# Nanobody design against a DUF1127 protein

The target is a DUF1127 domain-containing protein from Sedimentitalea.

Target sequence: MTHALTLPFEGLGLVHRLIAGFKAAQARRAAFNRAYAELQMLSDRELMEFGLHRSDLVDLARDQAEQA

Starting nanobody, numbered sequentially along the chain: QVQLVESGGGVVQAGGSLRLSCAASGSIRDAYALAWYRQAPGNVRRLVAAIRPGGSSINYEDSVRGRFTISRDNAENTVSLQMNSLKPEDTAIYYCNVLSYSDSRGRFGTSWGQGTQVTVSS

Predicted complex (target, then binder):
Amino acid sequence: MTHALTLPFEGLGLVHRLIAGFKAAQARRAAFNRAYAELQMLSDRELMEFGLHRSDLVDLARDQAEQA
Amino acid sequence: QVQLVESGGGVVQAGGSLRLSCAASGSIRDAYALAWYRQAPGNVRRLVAAIRPGGSSINYEDSVRGRFTISRDNAENTVSLQMNSLKPEDTAIYYCNVLSYSDSRGRFGTSWGQGTQVTVSS
Repeated sequence: MTHALTLPFEGLGLVHRLIAGFKAAQARRAAFNRAYAELQMLSDRELMEFGLHRSDLVDLARDQAEQA
Repeated sequence: QVQLVESGGGVVQAGGSLRLSCAASGSIRDAYALAWYRQAPGNVRRLVAAIRPGGSSINYEDSVRGRFTISRDNAENTVSLQMNSLKPEDTAIYYCNVLSYSDSRGRFGTSWGQGTQVTVSS
């Protein structure tokens, strides 16, 4: 019942991996937010030159975030 | 600012193939999209194909769908257009361009390249 309160030293590796995972997810979210904000500043005409609609901007921002 | 140079054009018989290449002087990794355009004599420049940074296509003009394939190589900083089953109506000057955000405007490339001529004879 209370064994989860006493972790062996090997359990510290798991905690570090969880923290690294949170930092990676945070970085991807920041990259997405930056790209999306930049893309929203483009005009409809500029987007149409590439065959894009505002509904495509989420996908473009996601692509940028995944390359980060 | 990324500078772009088109190449690979030429004269080819109808039914033939050509591969166009667009070389970038800087990284295209930050580009939101890359595209090929063409301008036939007496017409306006129009979109042929576009590709996202991740390598998937975004759009093809209806008349080239199934015949042309846009592709991207981030390591080589190039985007290519494979053109198969060419027809005389594909005759045009082909240009590439990049959709990117600049510090002030979020504009795609500020100047067009010289383009590469494709001539398809019957």

All complexes and binding outcomes here are computed predictions, not measurements.

## Design 1

Problem. The binder takes R to D at position 52, P to R at 53, I to V at 58 and L to G at 99. Its R52, in CDR2, forms a salt bridge with target D59, and its L99, in CDR3, packs against target L42 and F50. Do these substitutions impair binding?

Solution. Yes, predicted binding is impaired, and no reliable pose emerges. An acid may be repelled by target D59, and glycine gives up leucine's hydrophobic contact. The starting design remains the parent, the best so far.

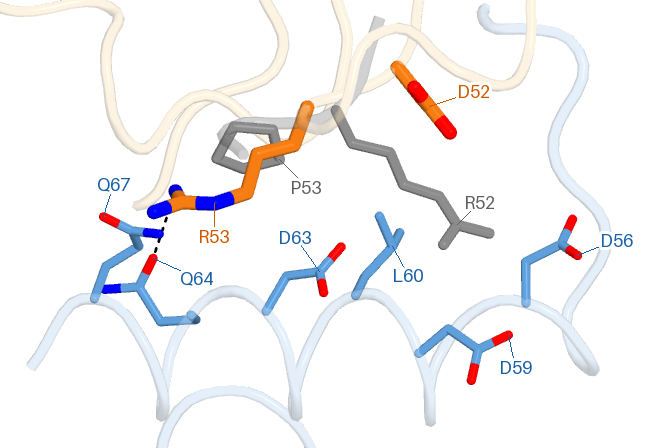
R to D at 52 and P to R at 53 near target D59, L60 and D63, with old side chains gray, new ones orange and target residues blue. Here and below, any dashes link polar atoms that lie close in one sampled model; some don't hold up in repeat predictions, and the text doesn't count them.

## Design 2

Problem. The substitutions are Y to D at position 32, R to P at 52, P to G at 53 and F to I at 108. Binder Y32, in CDR1, rests on target A35, L39 and Q64 and hydrogen-bonds to E38. Is affinity lost or gained?

Solution. Predicted affinity is lost, and the placement is uncertain. One plausible cause is trading a broad ring for a short acid beside target E38.

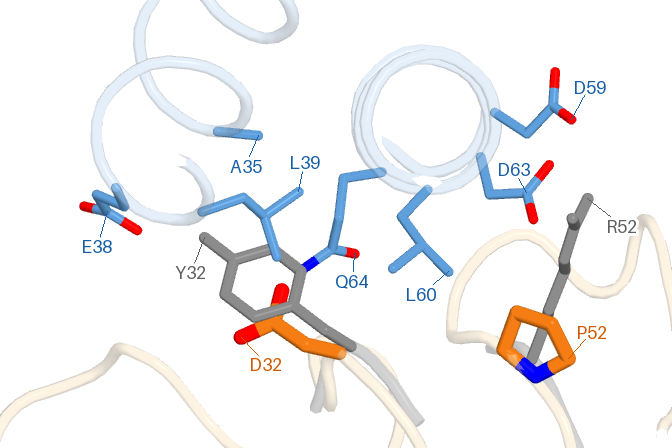
Y to D at 32 and R to P at 52, laid onto the parent's pose near target E38, L39 and D59.

## Design 3

Problem. This design has D to S at position 30, R to W at 52, N to L at 97 and R to L at 107. The binder's D30 backbone hydrogen-bonds to target Q64, and its N97 lies against target F50. Is it at least as good as the parent?

Solution. No, it is predicted to fall short, with no dependable pose. Tryptophan may be too bulky at 52, though any of the substitutions could be responsible.

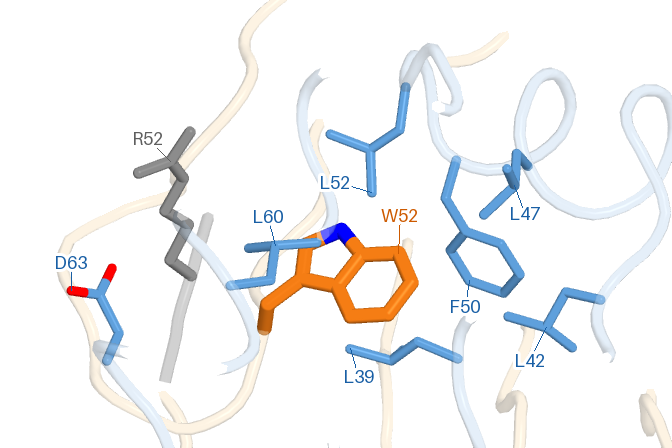
R to W at 52, with target F50, L52, L60 and D63.

## Design 4

Problem. CDR3 takes L to F at position 99, which contacts target L42 and F50, and G to E at 106, which grazes target L42 and E46. Does it bind more or less avidly?

Solution. Less avidly, the prediction suggests, and the pose is unresolved. The ring may fit poorly where leucine sat, or the new acid may repel target E46.

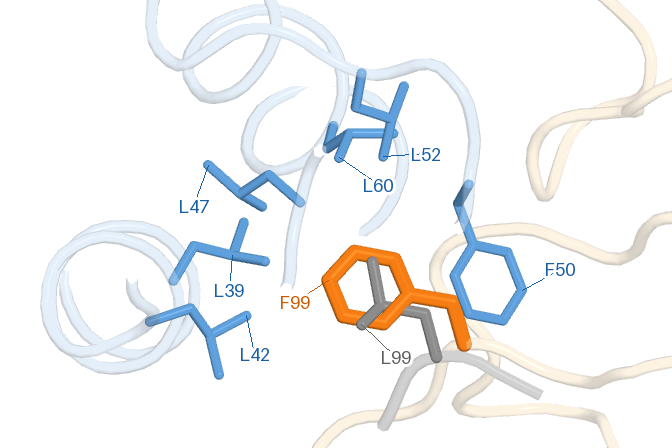
L to F at 99, with target L42 and F50.

## Design 5

Problem. The substitutions are A to G at position 33, R to P at 52, N to L at 97 and Y to H at 101. Binder A33 brushes target F50, and binder Y101 packs against target E38 and M41. If built, would this design beat the parent?

Solution. Probably not; it is predicted to fall short and has no trustworthy pose. Proline may distort CDR2, and histidine offers less packing surface than tyrosine.

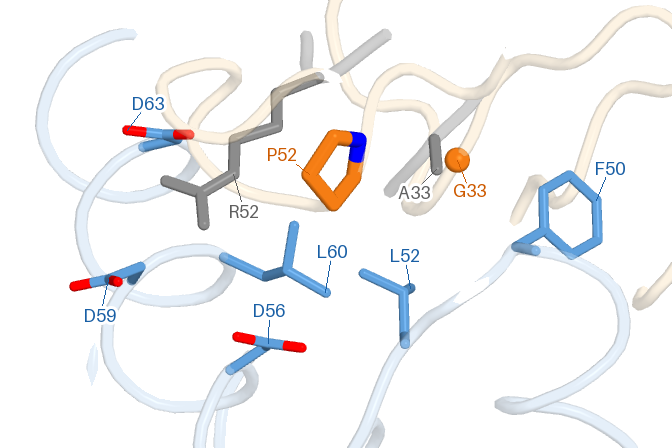
R to P at 52 and A to G at 33, laid onto the parent's pose near target F50, D59 and L60.

## Design 6

Problem. Take Y to I at position 32, R to G at 52, I to T at 58 and G to Y at 109. Of these, only binder Y32 and R52 hold steady contacts, including target E38 and D59 respectively. Determine whether binding rises.

Solution. No, predicted binding falls, and the model cannot settle on a placement. Neither isoleucine nor glycine has a polar side chain to serve those acids, which may explain the loss.

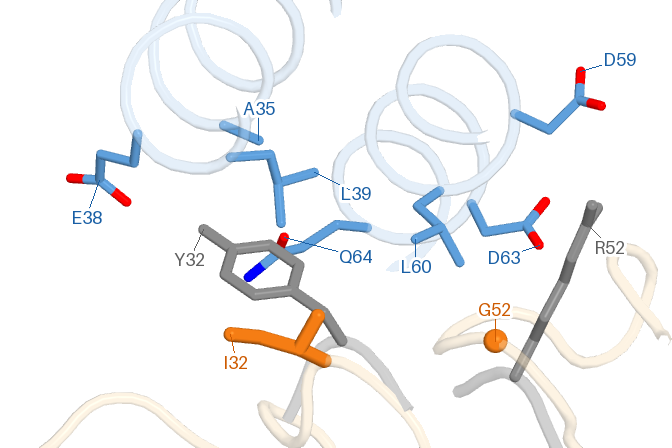
Y to I at 32 and R to G at 52, with target E38, L39 and D59.

## Design 7

Problem. The binder takes L to Y at position 34, P to G at 53, L to R at 99 and G to S at 106. Only its L99 makes firm contact, with target L42 and F50. Is binding impaired?

Solution. Yes, computed binding is impaired, without a reliable pose. A charged arginine probably suits that hydrophobic patch poorly.

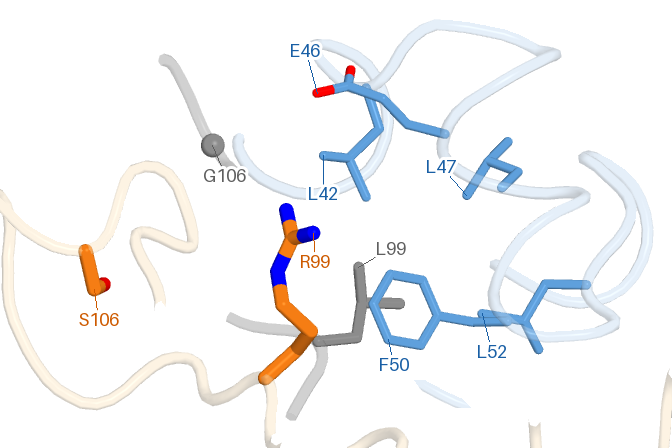
L to R at 99 and G to S at 106, with target L42, E46 and F50.

## Design 8

Problem. The substitutions are A to L at position 33, which brushes target F50, and P to G at 53, which skims target D63, Q64 and Q67. Does the design lose or gain affinity?

Solution. It gains predicted affinity and becomes the parent. Binder L33 packs against target F50 and L52, while binder G53 remains peripheral. The binder's Y37 shifts from target E49 to F50, and its A35 loses contact with F50. Leucine's longer reach is a plausible reason, though glycine may help by loosening CDR2.

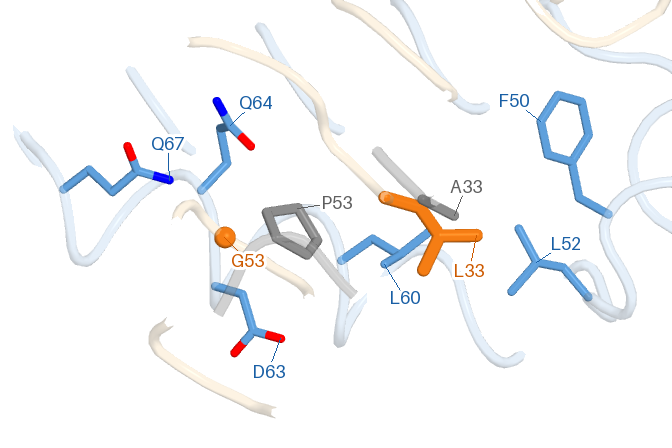
P to G at 53 and A to L at 33, with target F50, L52 and D63.

## Design 9

Problem. This design has S to R at position 57, L to H at 99, Y to R at 101 and G to R at 109. Binder L99 contacts target L42 and F50, and binder Y101 contacts target E38. Does it at least match the parent?

Solution. No, it is predicted to fall far short, with no credible pose. Although the target carries many acids, added arginines apparently cannot make up for disturbed CDR3 packing.

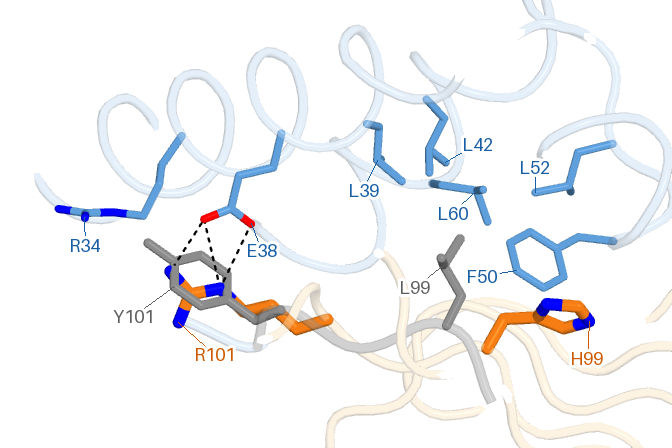
Y to R at 101 and L to H at 99, with target E38, L42 and F50.

## Design 10

Problem. CDR3 takes S to D at position 102, which has no steady contact, and T to Q at 110, which grazes target F50. Is binding more or less avid?

Solution. More avid, the model suggests, so this becomes the parent. Neither position gains a firm contact, and binder L33 loosens from target F50. The contacts do not explain the gain.

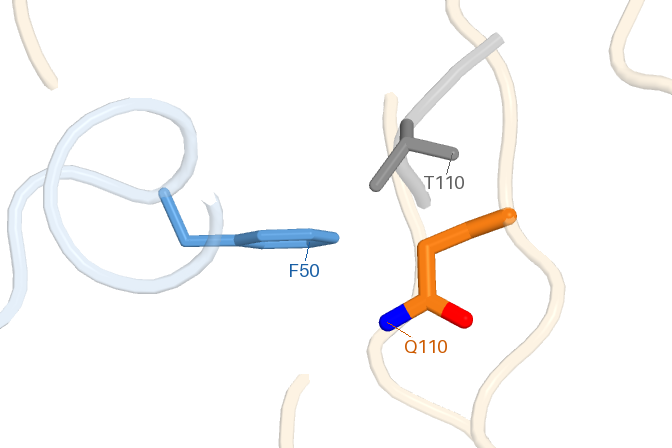
T to Q at 110 beside target F50, with the old binder laid onto the new pose.

## Design 11

Problem. The substitutions are Y to P at position 32, L to Y at 33, L to F at 99 and Y to R at 101. The old side chains touch target residues including E38, M41, L42 and F50. Would this design, once built, beat the parent?

Solution. Probably not; predicted binding is far weaker and the pose uncertain. Both tyrosines beside target E38 are gone, and larger rings may crowd target F50.

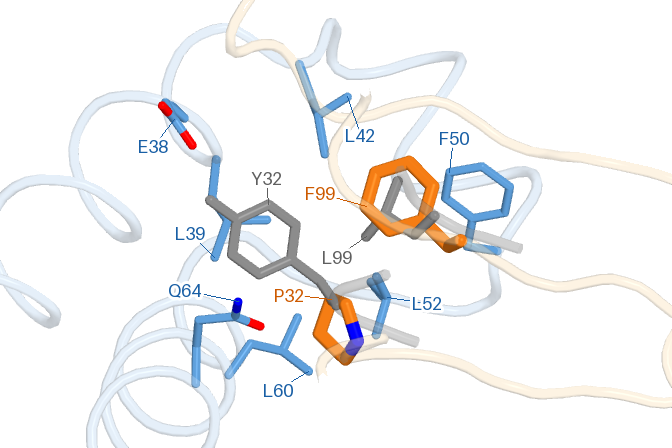
L to F at 99 and Y to P at 32, with target E38, L42 and F50.

## Design 12

Problem. Take G to N at position 53, S to A at 56, Y to I at 101 and G to K at 106. Binder Y101 packs against target E38 and M41, while the others touch only lightly. Determine whether binding rises.

Solution. No, predicted binding falls sharply. Binder N53 gains a hydrogen bond to target Q64, but binder I101 keeps only E38, and binder F108 loses target E38 and L39. The lost packing probably outweighs the new bond.

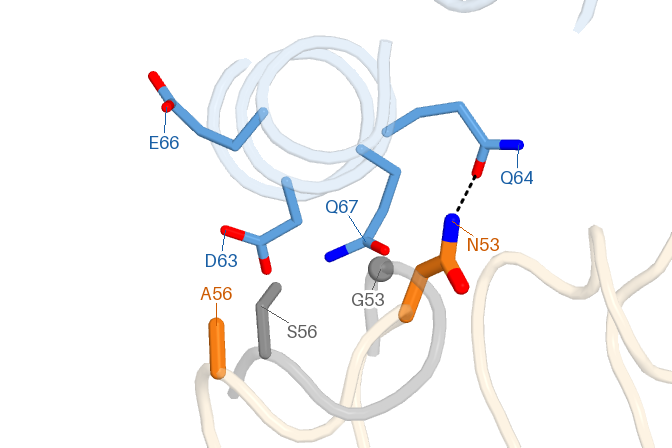
G to N at 53 and S to A at 56, with target D63, Q64 and E66.

## Design 13

Problem. The binder takes R to A at position 29, R to S at 52, S to I at 57 and R to E at 107. In the parent, its R52 rests on target L60 and forms a salt bridge with D63, which binder S57 just reaches. Do these substitutions impair binding?

Solution. No, they improve predicted binding, giving a new parent. Binder S52 hydrogen-bonds to target D63, and binder I57 packs against target D59 and L60. The binder's L33 and A35 regain target F50 as its Y37 and N97 let go. The salt bridge is thus dispensable here, perhaps because serine serves the acid while isoleucine covers the hydrophobic surface.

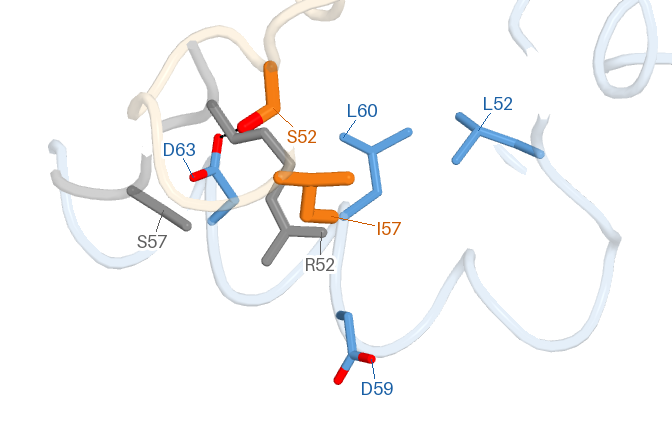
R to S at 52 and S to I at 57, with target D59, L60 and D63.

## Design 14

Problem. The substitutions are L to A at position 34, R to L at 105, F to N at 108 and G to V at 109. Only binder F108 has steady contacts, with target E38, L39 and L42. Is affinity lost or gained?

Solution. Predicted affinity is gained, and this design becomes the parent. Binder N108 hydrogen-bonds to the backbone of target E38 and still touches L42. The backbones of binder A29 and G53 gain bonds to target Q64 and Q67 respectively, while binder G55 loses its bond to target D63. The new bonds may explain the gain, but no substitution is tested alone.

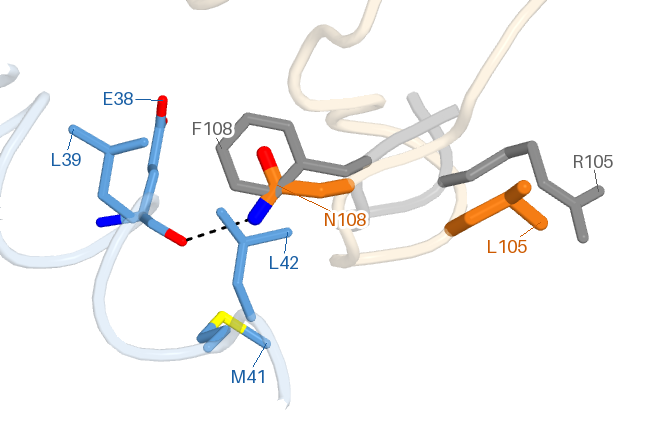
F to N at 108 and R to L at 105, with target E38, L39 and L42.

## Design 15

Problem. This design has S to G at position 56 and E to R at 107. Binder S56 hydrogen-bonds to target D63 through both backbone and side chain, and binder E107 grazes target M41. Is it at least as good as the parent?

Solution. Yes, it roughly matches it in predicted binding, and the parent is kept. Binder G56 retains the backbone bond and binder G55 adds one to target D63, perhaps compensating for the lost hydroxyl. Position 107 stays peripheral.

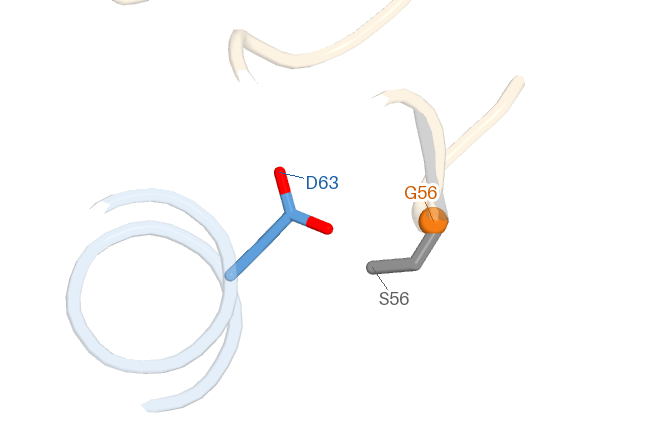
S to G at 56, with target D63.

## Design 16

Problem. The substitutions are S to P at position 52, which hydrogen-bonds to target D63, and L to V at 99, which contacts target L42 and F50. Does the design bind more or less avidly?

Solution. Far less avidly, by prediction. Proline cannot donate a hydrogen bond, and the binder's G53 backbone also loses target D63. The shorter valine keeps target F50 but loses L42. Either change could account for the drop.

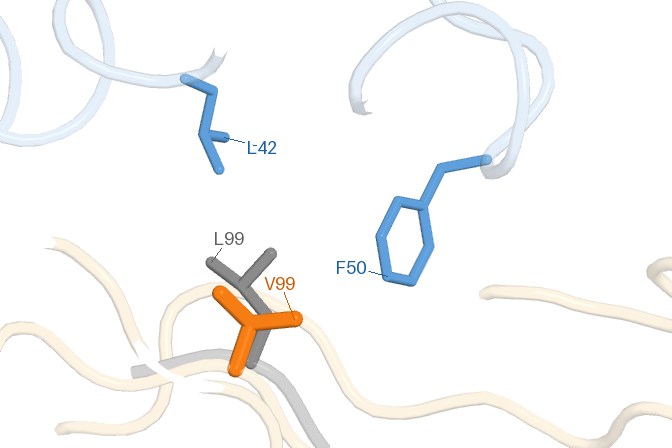
L to V at 99, with target L42 and F50.

## Design 17

Problem. Take Y to R at position 32 and G to D at 54. Binder Y32 packs against target A35, E38, L39 and Q64 and hydrogen-bonds to E38, while the binder's G54 backbone bonds to target D63. If built, would this design beat the parent?

Solution. Probably not; it is predicted to fall far short, with no reliable pose. Arginine may not reproduce the ring's packing, and aspartate may repel target D63.

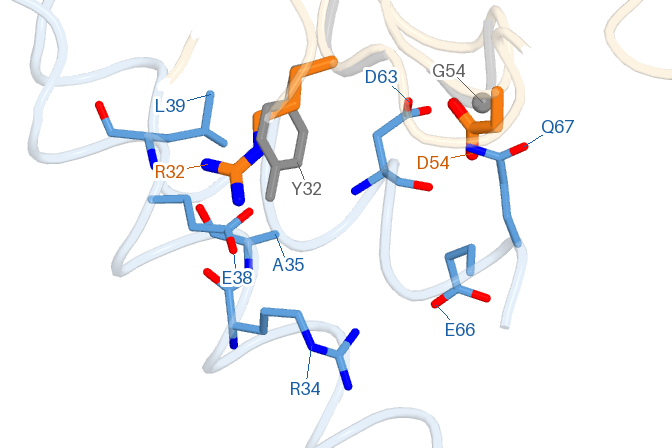
Y to R at 32 and G to D at 54, laid onto the parent's pose near target E38, L39 and D63.

## What this target wants from a binder

Design 14, which carries the substitutions of designs 8, 10 and 13 as well as its own, is the best overall. Its modelled interface is confident, and its predicted binding is far better than the start's.

Final sequence: QVQLVESGGGVVQAGGSLRLSCAASGSIADAYLAAWYRQAPGNVRRLVAAISGGGSIINYEDSVRGRFTISRDNAENTVSLQMNSLKPEDTAIYYCNVLSYDDSLGENVQSWGQGTQVTVSS

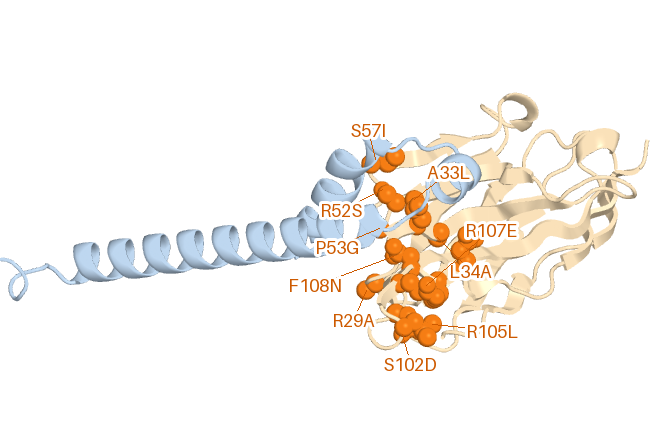
The final complex, with the target pale blue, the binder pale orange and side chains that differ from the start as orange spheres.

The predictions favor hydrophobic cover for target F50, supplied by binder L33, A35, L47 and L99, with help from Q110. Leucine at 99 also reaches target L42. Around target E38, they favor binder tyrosines at 32 and 101, which combine broad packing with a polar tip, and accommodate a hydrogen-bonding asparagine at 108.

At target D63, they favor a CDR2 of small residues, with binder S52, G53, G54 and S56 offering hydroxyl and backbone hydrogen bonds, although the hydroxyl at 56 appears optional. Beside them, binder I57 covers target D59 and L60.

The predictions argue against proline at 52, acids facing target D59 or D63, and replacing binder Y32, L99 or Y101. Every design that replaces one of those three fares worse, though always with other substitutions present, so each individual role remains an inference.